Scientist: The target is bacterial molybdenum cofactor biosynthesis protein B. Where does our 66-residue minibinder sit?

Colleague: Along one of its strands and against nearby helices. All structures and outcomes here are predictions, with no measured affinities behind them.

Scientist: The target is: MEETSIDVILLNGGTGIAGRDVTVEVVDGLLDKGMPGFGEIFRMLSFTDDIGSAAILSRATAGVIKRTAVFAMPGSTGAVKLAMERLILPELNHVVNELKKDT

The starting binder is: MSSSIAEAILALAEDAPEVEVSEEAVEAVEELERYLAKLGLEIVYVRLYFDDDGSIVFVALIRRRQ

Computed backbone of the complex, before any changes:
């Protein structure tokens, strides 16, 4: 198995409240540190700019595993576009640079 | 290590049904690649699959370019 230096993991899907939506639980169980602001701001933007009150069903989560950032977002095209364009991509370089610091 | 973390994340997608990839999905990945390149980042791995409701689900592993 190769030692690949991965800085960011993006995944979508499985973030609803149905029984098979397990992505958030799996990701949250692996995180060393959470980024609760990701989900909070995502749901705010989802409410105002995308799906309205249905945003309360969205469980987007993000955090850090060692030096790797992980972002989990809902699977719909609108959700992916929102999370990527408004939150993840604008801050991605800063996040990666912060994780290169050995704390 | 990060390989063990990547394996755990990839296990979330491992039982995905085979995907017939739409032109929209291909274009989205290519657009993401172009944007990441501007930031000095590259996709090392990407996998796409359909969920039961027809949503496209993906996993992408990204690193800084050497």
């Amino acid at each position: 198995m190769e030692e690949t230096s991965i800085d960011v993991i993006l995944l979508n899907g499985g973030t609803g409240i149905a029984g098979r939506d397990v992505t958030v639980e799996v990701v949250d169980g692996l995180l060393d540190k959470g980024m609760p602001g990701f989900g909070e701001i995502f749901r705010m933007l989802s409410f105002t700019d995308d799906i309205g009150s249905a945003a309360i069903l969205s469980r987007a989560t993000a955090g850090v595993i060692k030096r790797t950032a992980v972002f989990a977002m809902p699977g719909s095209t609108g959700a992916v576009k929102l999370a990527m364009e408004r939150l993840i991509l604008p801050e991605l370089n800063h996040v990666v640079n912060e994780l290169k610091k050995d704390t | 290590m990060s390989s063990s973390i990547a394996e755990a994340i990839l296990a979330l997608a491992e039982d995905a049904p085979e995907v017939e990839v739409s032109e929209e999905a291909v274009e989205a990945v290519e657009e993401l690649e172009r944007y990441l390149a501007k930031l000095g980042l590259e996709i090392v791995y990407v996998r796409l699959y359909f969920d039961d409701d027809g949503s496209i689900v993906f996993v992408a592993l990204i690193r800084r370019r050497q």

The first round tries Ser3Asn/Leu39Met/Arg64Gln.

Colleague: Ser3 is free, and Leu39 grazes target Leu89. Arg64 touches target Asp7, Val96 and Asn97, near the like-charged Lys100. Predicted affinity is unchanged. Gln64 keeps those contacts and hydrogen-bonds to Lys100, so a neutral polar residue seems tolerable.

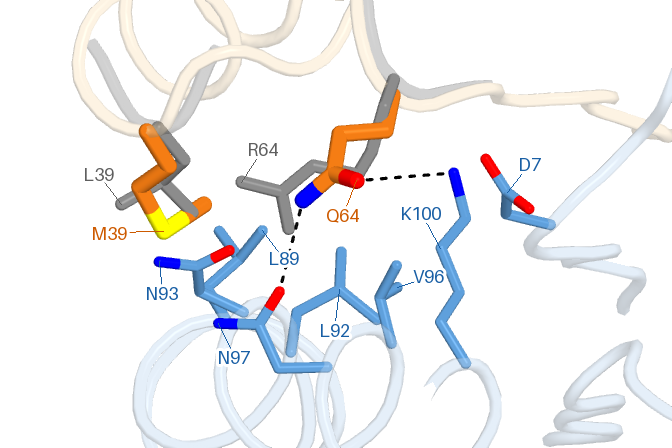
Arg64Gln/Leu39Met near target Asn97 and Leu89, with old side chains gray, new ones orange and target residues blue. The close-ups each come from a single predicted structure, whose polar contacts are dashed; a bond that most other predictions lack is treated as absent in the text.

Scientist: And Ser3Asn alone?

Colleague: Ser3 has no lasting contact. The design performs similarly in silico, with Asn3 equally free.

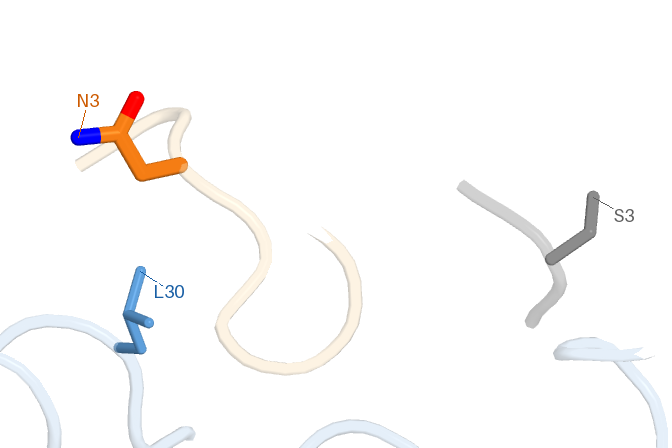
Ser3Asn with target Leu30, the old binder overlaid on the new pose.

Scientist: What about Ala13Phe?

Colleague: Ala13, in the binder's first helix, makes no stable contact. Predicted affinity is higher, and we keep the edit. Phe13 reaches target Leu11, probably burying hydrophobic surface that alanine cannot.

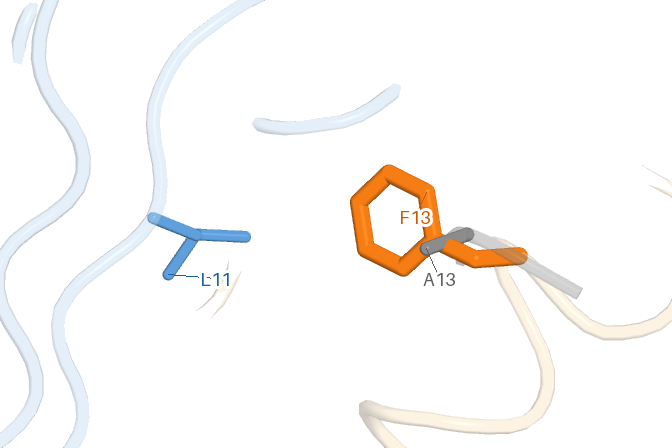
Ala13Phe beside target Leu11.

Scientist: Next, Leu32Ala/Leu41Phe/Asp52Asn?

Colleague: Leu32 rests on target Leu89, Leu41 on Leu92 and Val96, and Asp52 brushes Arg20. This outperforms the best design so far in silico and replaces it. Ala32 loses its contact, while Phe41 adds target Asn93. The ring may cover that helix better, though no edit is isolated.

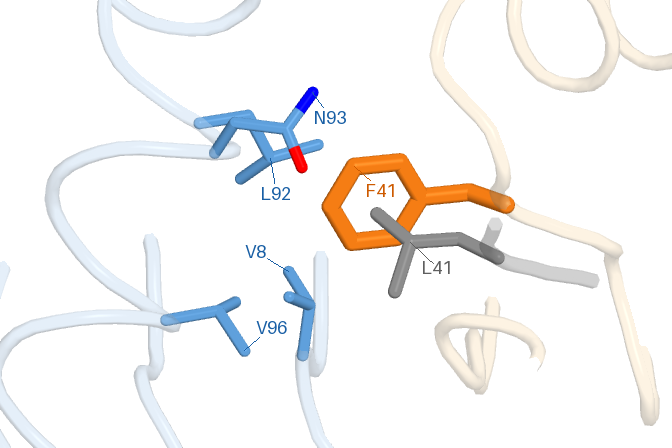
Leu41Phe among target Leu92, Asn93 and Val96.

Scientist: Met1Glu?

Colleague: Met1 lies against target Lys66. Predicted affinity holds level. Glu1 only grazes the lysine, forming no salt bridge.

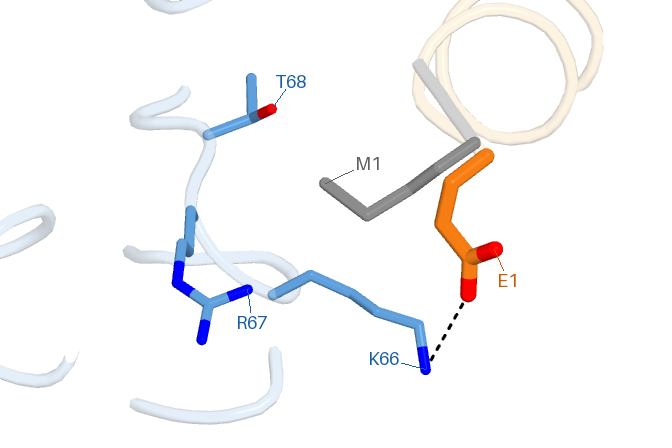
Met1Glu near target Lys66.

Scientist: How about Ser2Phe/Ile5Pro/Phe58Leu?

Colleague: Ser2 touches target Ile6, Ile5 meets Ile65, and Phe58 covers Leu10, Leu11, Asn12 and Val80. The result is more likely to bind, by the model, and is carried forward. Pro5 spreads across target Ile65, Lys66 and Thr68, while Phe2 skims Lys66 and Leu58 retains just backbone pairing with Asn12. Proline suits a helix's first turn and may help seat it, but the edits share the credit.

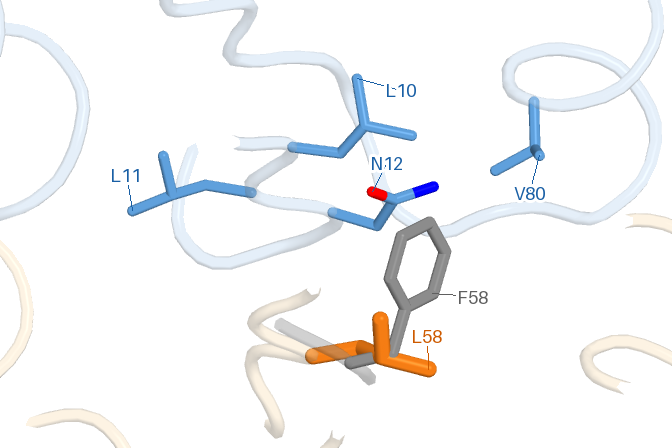
Phe58Leu beside target Leu10, Asn12 and Val80.

Scientist: Then Met1His/Ser3Asn/Ile62Val?

Colleague: Met1 is now free, and Ser3 brushes target Lys66. Ile62 pairs backbones with target Asp7 and Val8 and packs against Val8 and Leu10. Predicted affinity hardly moves. Asn3 gains a backbone bond to Lys66, and Val62, also a branched strand former, preserves isoleucine's contacts.

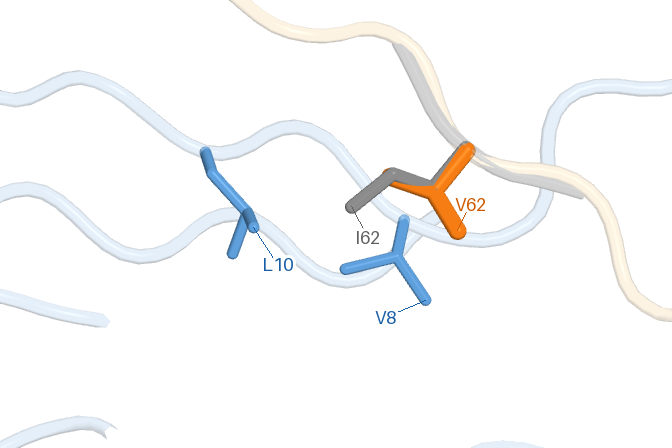
Ile62Val against target Val8 and Leu10.

Scientist: Asn52Glu/Ser55Tyr/Val57Gln?

Colleague: Asn52 leans on target Arg20, Ser55 skims Gly14, and Val57 sits on Gly13. The design underperforms in silico. Glu52 forms a salt bridge with Arg20, Gln57 hydrogen-bonds to Gly13, and Tyr55 finds no partner. Those gains leave the decline unexplained.

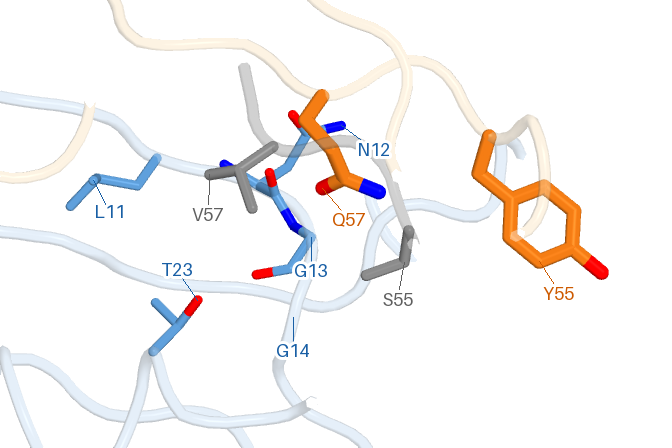
Val57Gln/Ser55Tyr near target Gly13 and Gly14.

Scientist: What of Pro5Tyr/Asn52Tyr/Val59Tyr?

Colleague: Pro5 contacts target Ile65, Lys66 and Thr68, Asn52 meets Arg20, and Val59 meets Leu11. Predicted affinity is far lower. Tyr5 and Tyr59 both reach target Ile9, and Tyr52 stays on Arg20. Meanwhile binder Ile9 loses target Ile9 and Ile65, and binder Leu12 loses Leu30, suggesting that the rings displace the first helix.

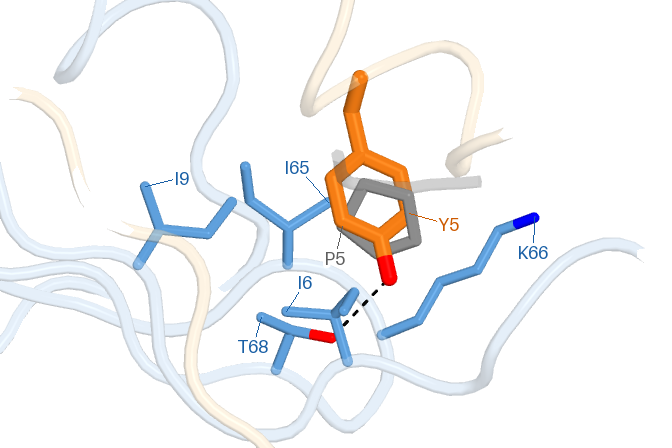
Pro5Tyr among target Ile9, Ile65 and Thr68.

Scientist: And Met1His/Ser4Pro/Tyr35Trp?

Colleague: Met1 and Ser4 have no steady partners, and Tyr35 rests on target Leu89. Predicted affinity is higher, making this the best design so far. His1 pairs backbones with target Glu2 and Thr4, and binder Ser3 also pairs with Thr4. Trp35 stays on Leu89, and Pro4 grazes target Glu3 and Lys66. Joining the two N-termini may help, though Met1His brought no such pairing in its earlier combination.

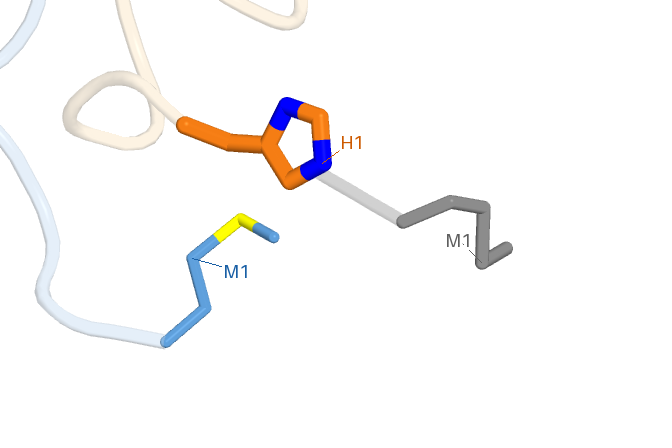
Met1His with target Met1, the old binder overlaid on the new pose.

Scientist: Ala60Ile?

Colleague: Ala60 pairs backbones with target Leu10. The variant is about as likely to bind, by the model. Ile60 adds packing on Leu10, but the backbone bond seems to suffice.

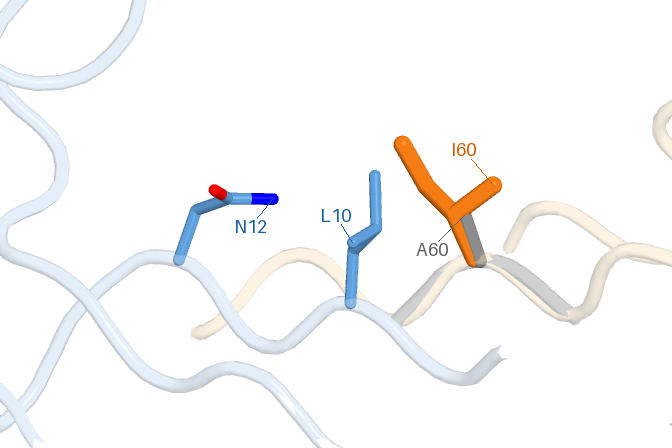
Ala60Ile beside target Leu10 and Asn12.

Scientist: Now Leu39Met/Ile62Val/Arg64Gly?

Colleague: Leu39 touches target Leu89 and Asn93, and Ile62 covers Val8 and Leu10. Arg64 hydrogen-bonds to Asp7, Asn93 and Asn97 and lies across Val96. Predicted affinity is lower. Met39 and Val62 preserve their contacts, but Gly64 retains only the backbone bond to Asp7. Since the other two edits appeared in neutral rounds, glycine is the likely cause.

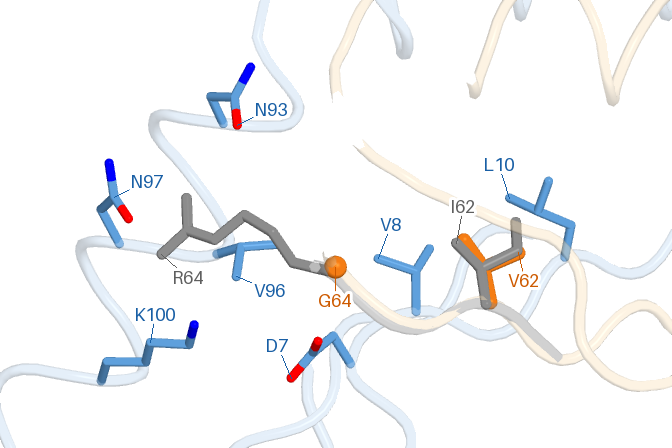
Ile62Val/Arg64Gly near target Val8, Val96 and Asn97.

Scientist: Ser3Met/Asn52Leu/Ile62Leu?

Colleague: Ser3 hydrogen-bonds to target Thr4 and Ile6, Asn52 brushes Arg20 and Val22, and Ile62 covers Val8 and Leu10. This is less likely to bind, by the model. Leu62 keeps its contacts and Leu52 leans on Arg20, but Met3 loses both bonds, and binder His1 and Phe2 let go of Thr4. The loosened terminus may be responsible.

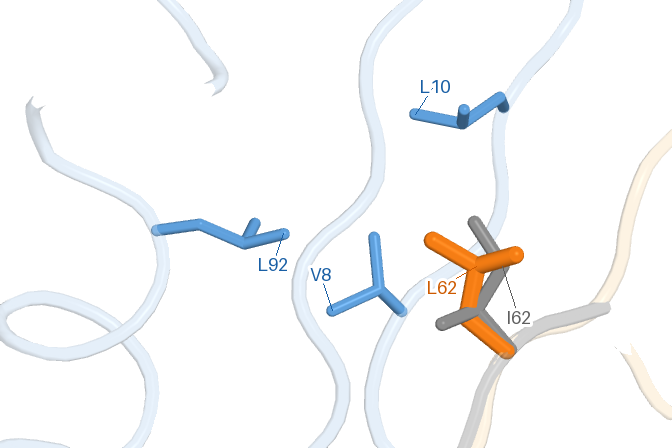
Ile62Leu against target Val8 and Leu10.

Scientist: What about Pro5Leu/Ile9Glu/Val59Leu?

Colleague: Pro5 sits on target Ile65, Lys66 and Thr68. Binder Ile9 packs against target Ile9, Leu11 and Ile65, and Val59 skims the target strand. The design underperforms badly in silico. Leu5 shifts to target Ile9, Leu59 meets Leu11, Glu9 holds nothing, and the terminal pairing with Thr4 disappears. A carboxylate probably suits this oily patch poorly, though the other edits may contribute.

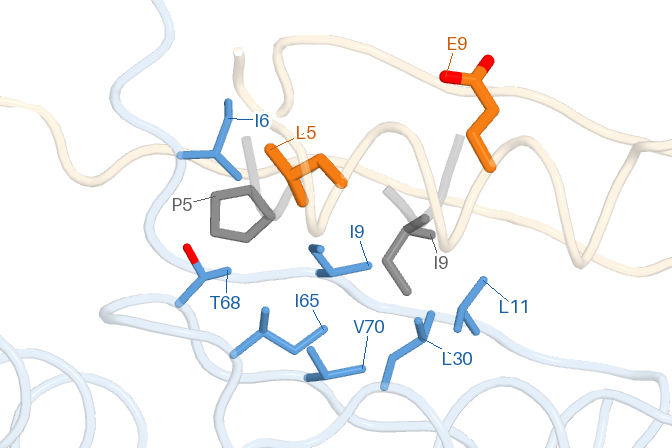
Pro5Leu/Ile9Glu near target Ile9, Leu11 and Ile65.

Scientist: Leu39Ala/Leu58Arg/Leu61Val?

Colleague: Leu39 packs against target Leu89, Leu58 pairs with Asn12, and Leu61 covers Ile6 and Ile9. Predicted affinity is much lower. Ala39 loses Leu89 and Val61 loses Ile9, while Arg58 adds a hydrogen bond to Asn12. Thinner hydrophobic packing, or a charge near target Val80, could explain it.

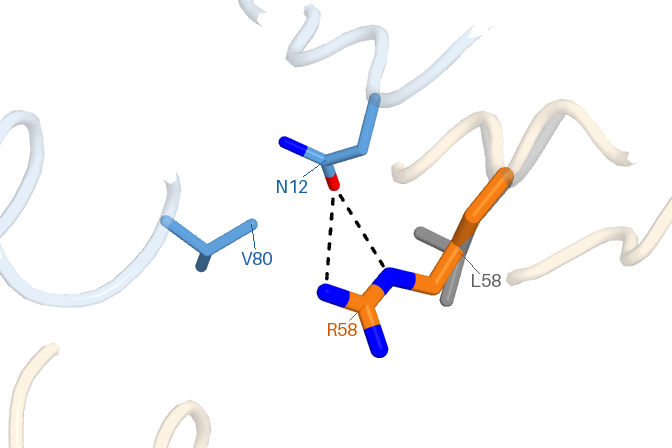
Leu58Arg near target Asn12 and Val80.

Scientist: And Phe41Ile?

Colleague: Phe41 spans target Leu92, Asn93 and Val96. The variant is far less likely to bind, by the model. Ile41 reaches only Leu92, and binder Leu39 loses its hold on Leu89 and Asn93. This single edit suggests that the broad ring supports its neighbor's contacts as well as its own.

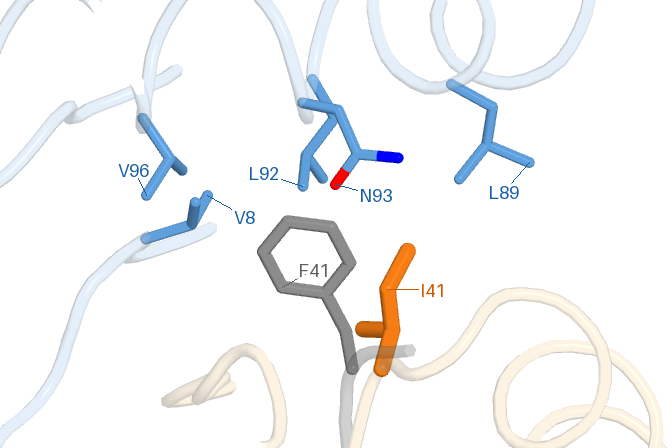
Phe41Ile beside target Leu92, Asn93 and Val96.

Scientist: Asp51Ser/Leu58Phe/Arg64Leu?

Colleague: Asp51 lies near the like-charged target Asp21, Leu58 pairs with Asn12, and Arg64 engages Asp7, Asn93, Val96 and Asn97. It underperforms in silico. Ser51 removes the repulsion and Phe58 packs against Leu10 and Asn12, but Leu64 keeps only the Asp7 backbone bond. As with glycine, lost hydrogen bonds at 64 are a plausible cost.

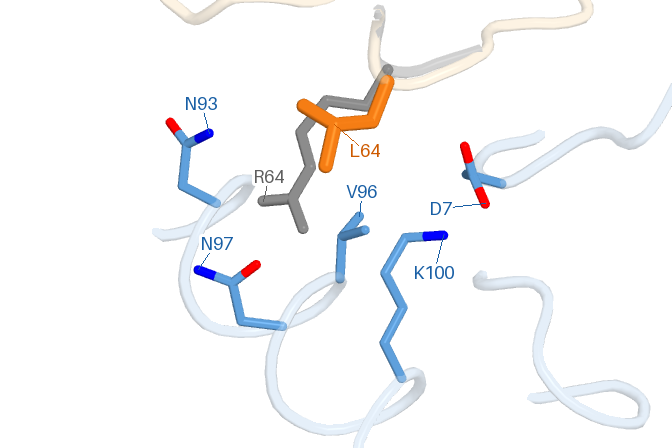
Arg64Leu near target Asn93, Val96 and Asn97.

Scientist: His1Asn?

Colleague: His1 pairs with target Glu2 and Thr4. Predicted affinity stays about the same. Asn1 keeps the Thr4 pairing, which uses only backbone atoms.

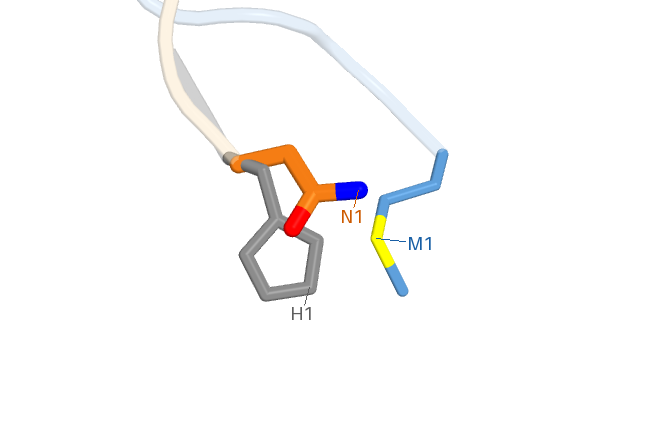
His1Asn with target Met1.

Scientist: How does Ile9Gly/Phe13Val/Val57His fare?

Colleague: Binder Ile9 touches target Ile9, Leu11 and Ile65, Phe13 touches Leu11, and Val57 touches Gly13. Predicted affinity is far lower. His57 stays on Gly13, but Gly9 merely grazes Leu11 and Val13 reaches nothing. Shrinking both likely strips the helix's hydrophobic face, and glycine may destabilize it too.

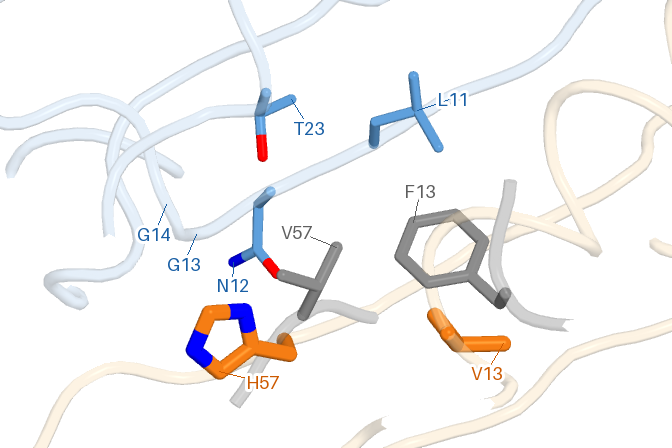
Val57His/Phe13Val near target Gly13 and Leu11.

Scientist: Which design comes out best overall?

Colleague: The one combining Ala13Phe, Leu32Ala/Leu41Phe/Asp52Asn, Ser2Phe/Ile5Pro/Phe58Leu and Met1His/Ser4Pro/Tyr35Trp. It far outperforms the start in silico, with a confidently predicted interface.

Its sequence is: HFSPPAEAILALFEDAPEVEVSEEAVEAVEEAERWLAKLGFEIVYVRLYFDNDGSIVLVALIRRRQ

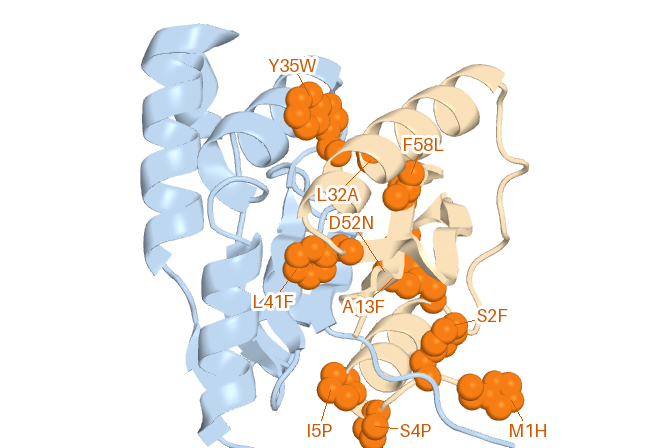
The whole final complex, with the target pale blue, the binder pale orange and side chains changed from the start as orange spheres.

Scientist: So what does this target want?

Colleague: The predictions favor a strand pairing through binder positions 58, 60 and 62 with target Asn12, Leu10, Val8 and Asp7, flanked by hydrophobic packing. The clearest evidence is for phenylalanine at binder 13, on target Leu11, and at 41, across Leu92, Asn93 and Val96.

Combined edits also point to proline at binder 5, sizeable hydrophobic residues at 9, 39 and 61, a long hydrogen-bonding residue at 64, and an N-terminus paired with target Thr4. They argue against charge at 9 or 58, tyrosines at 5 and 59 together, and trimming the side chains that cover the target's hydrophobic patches.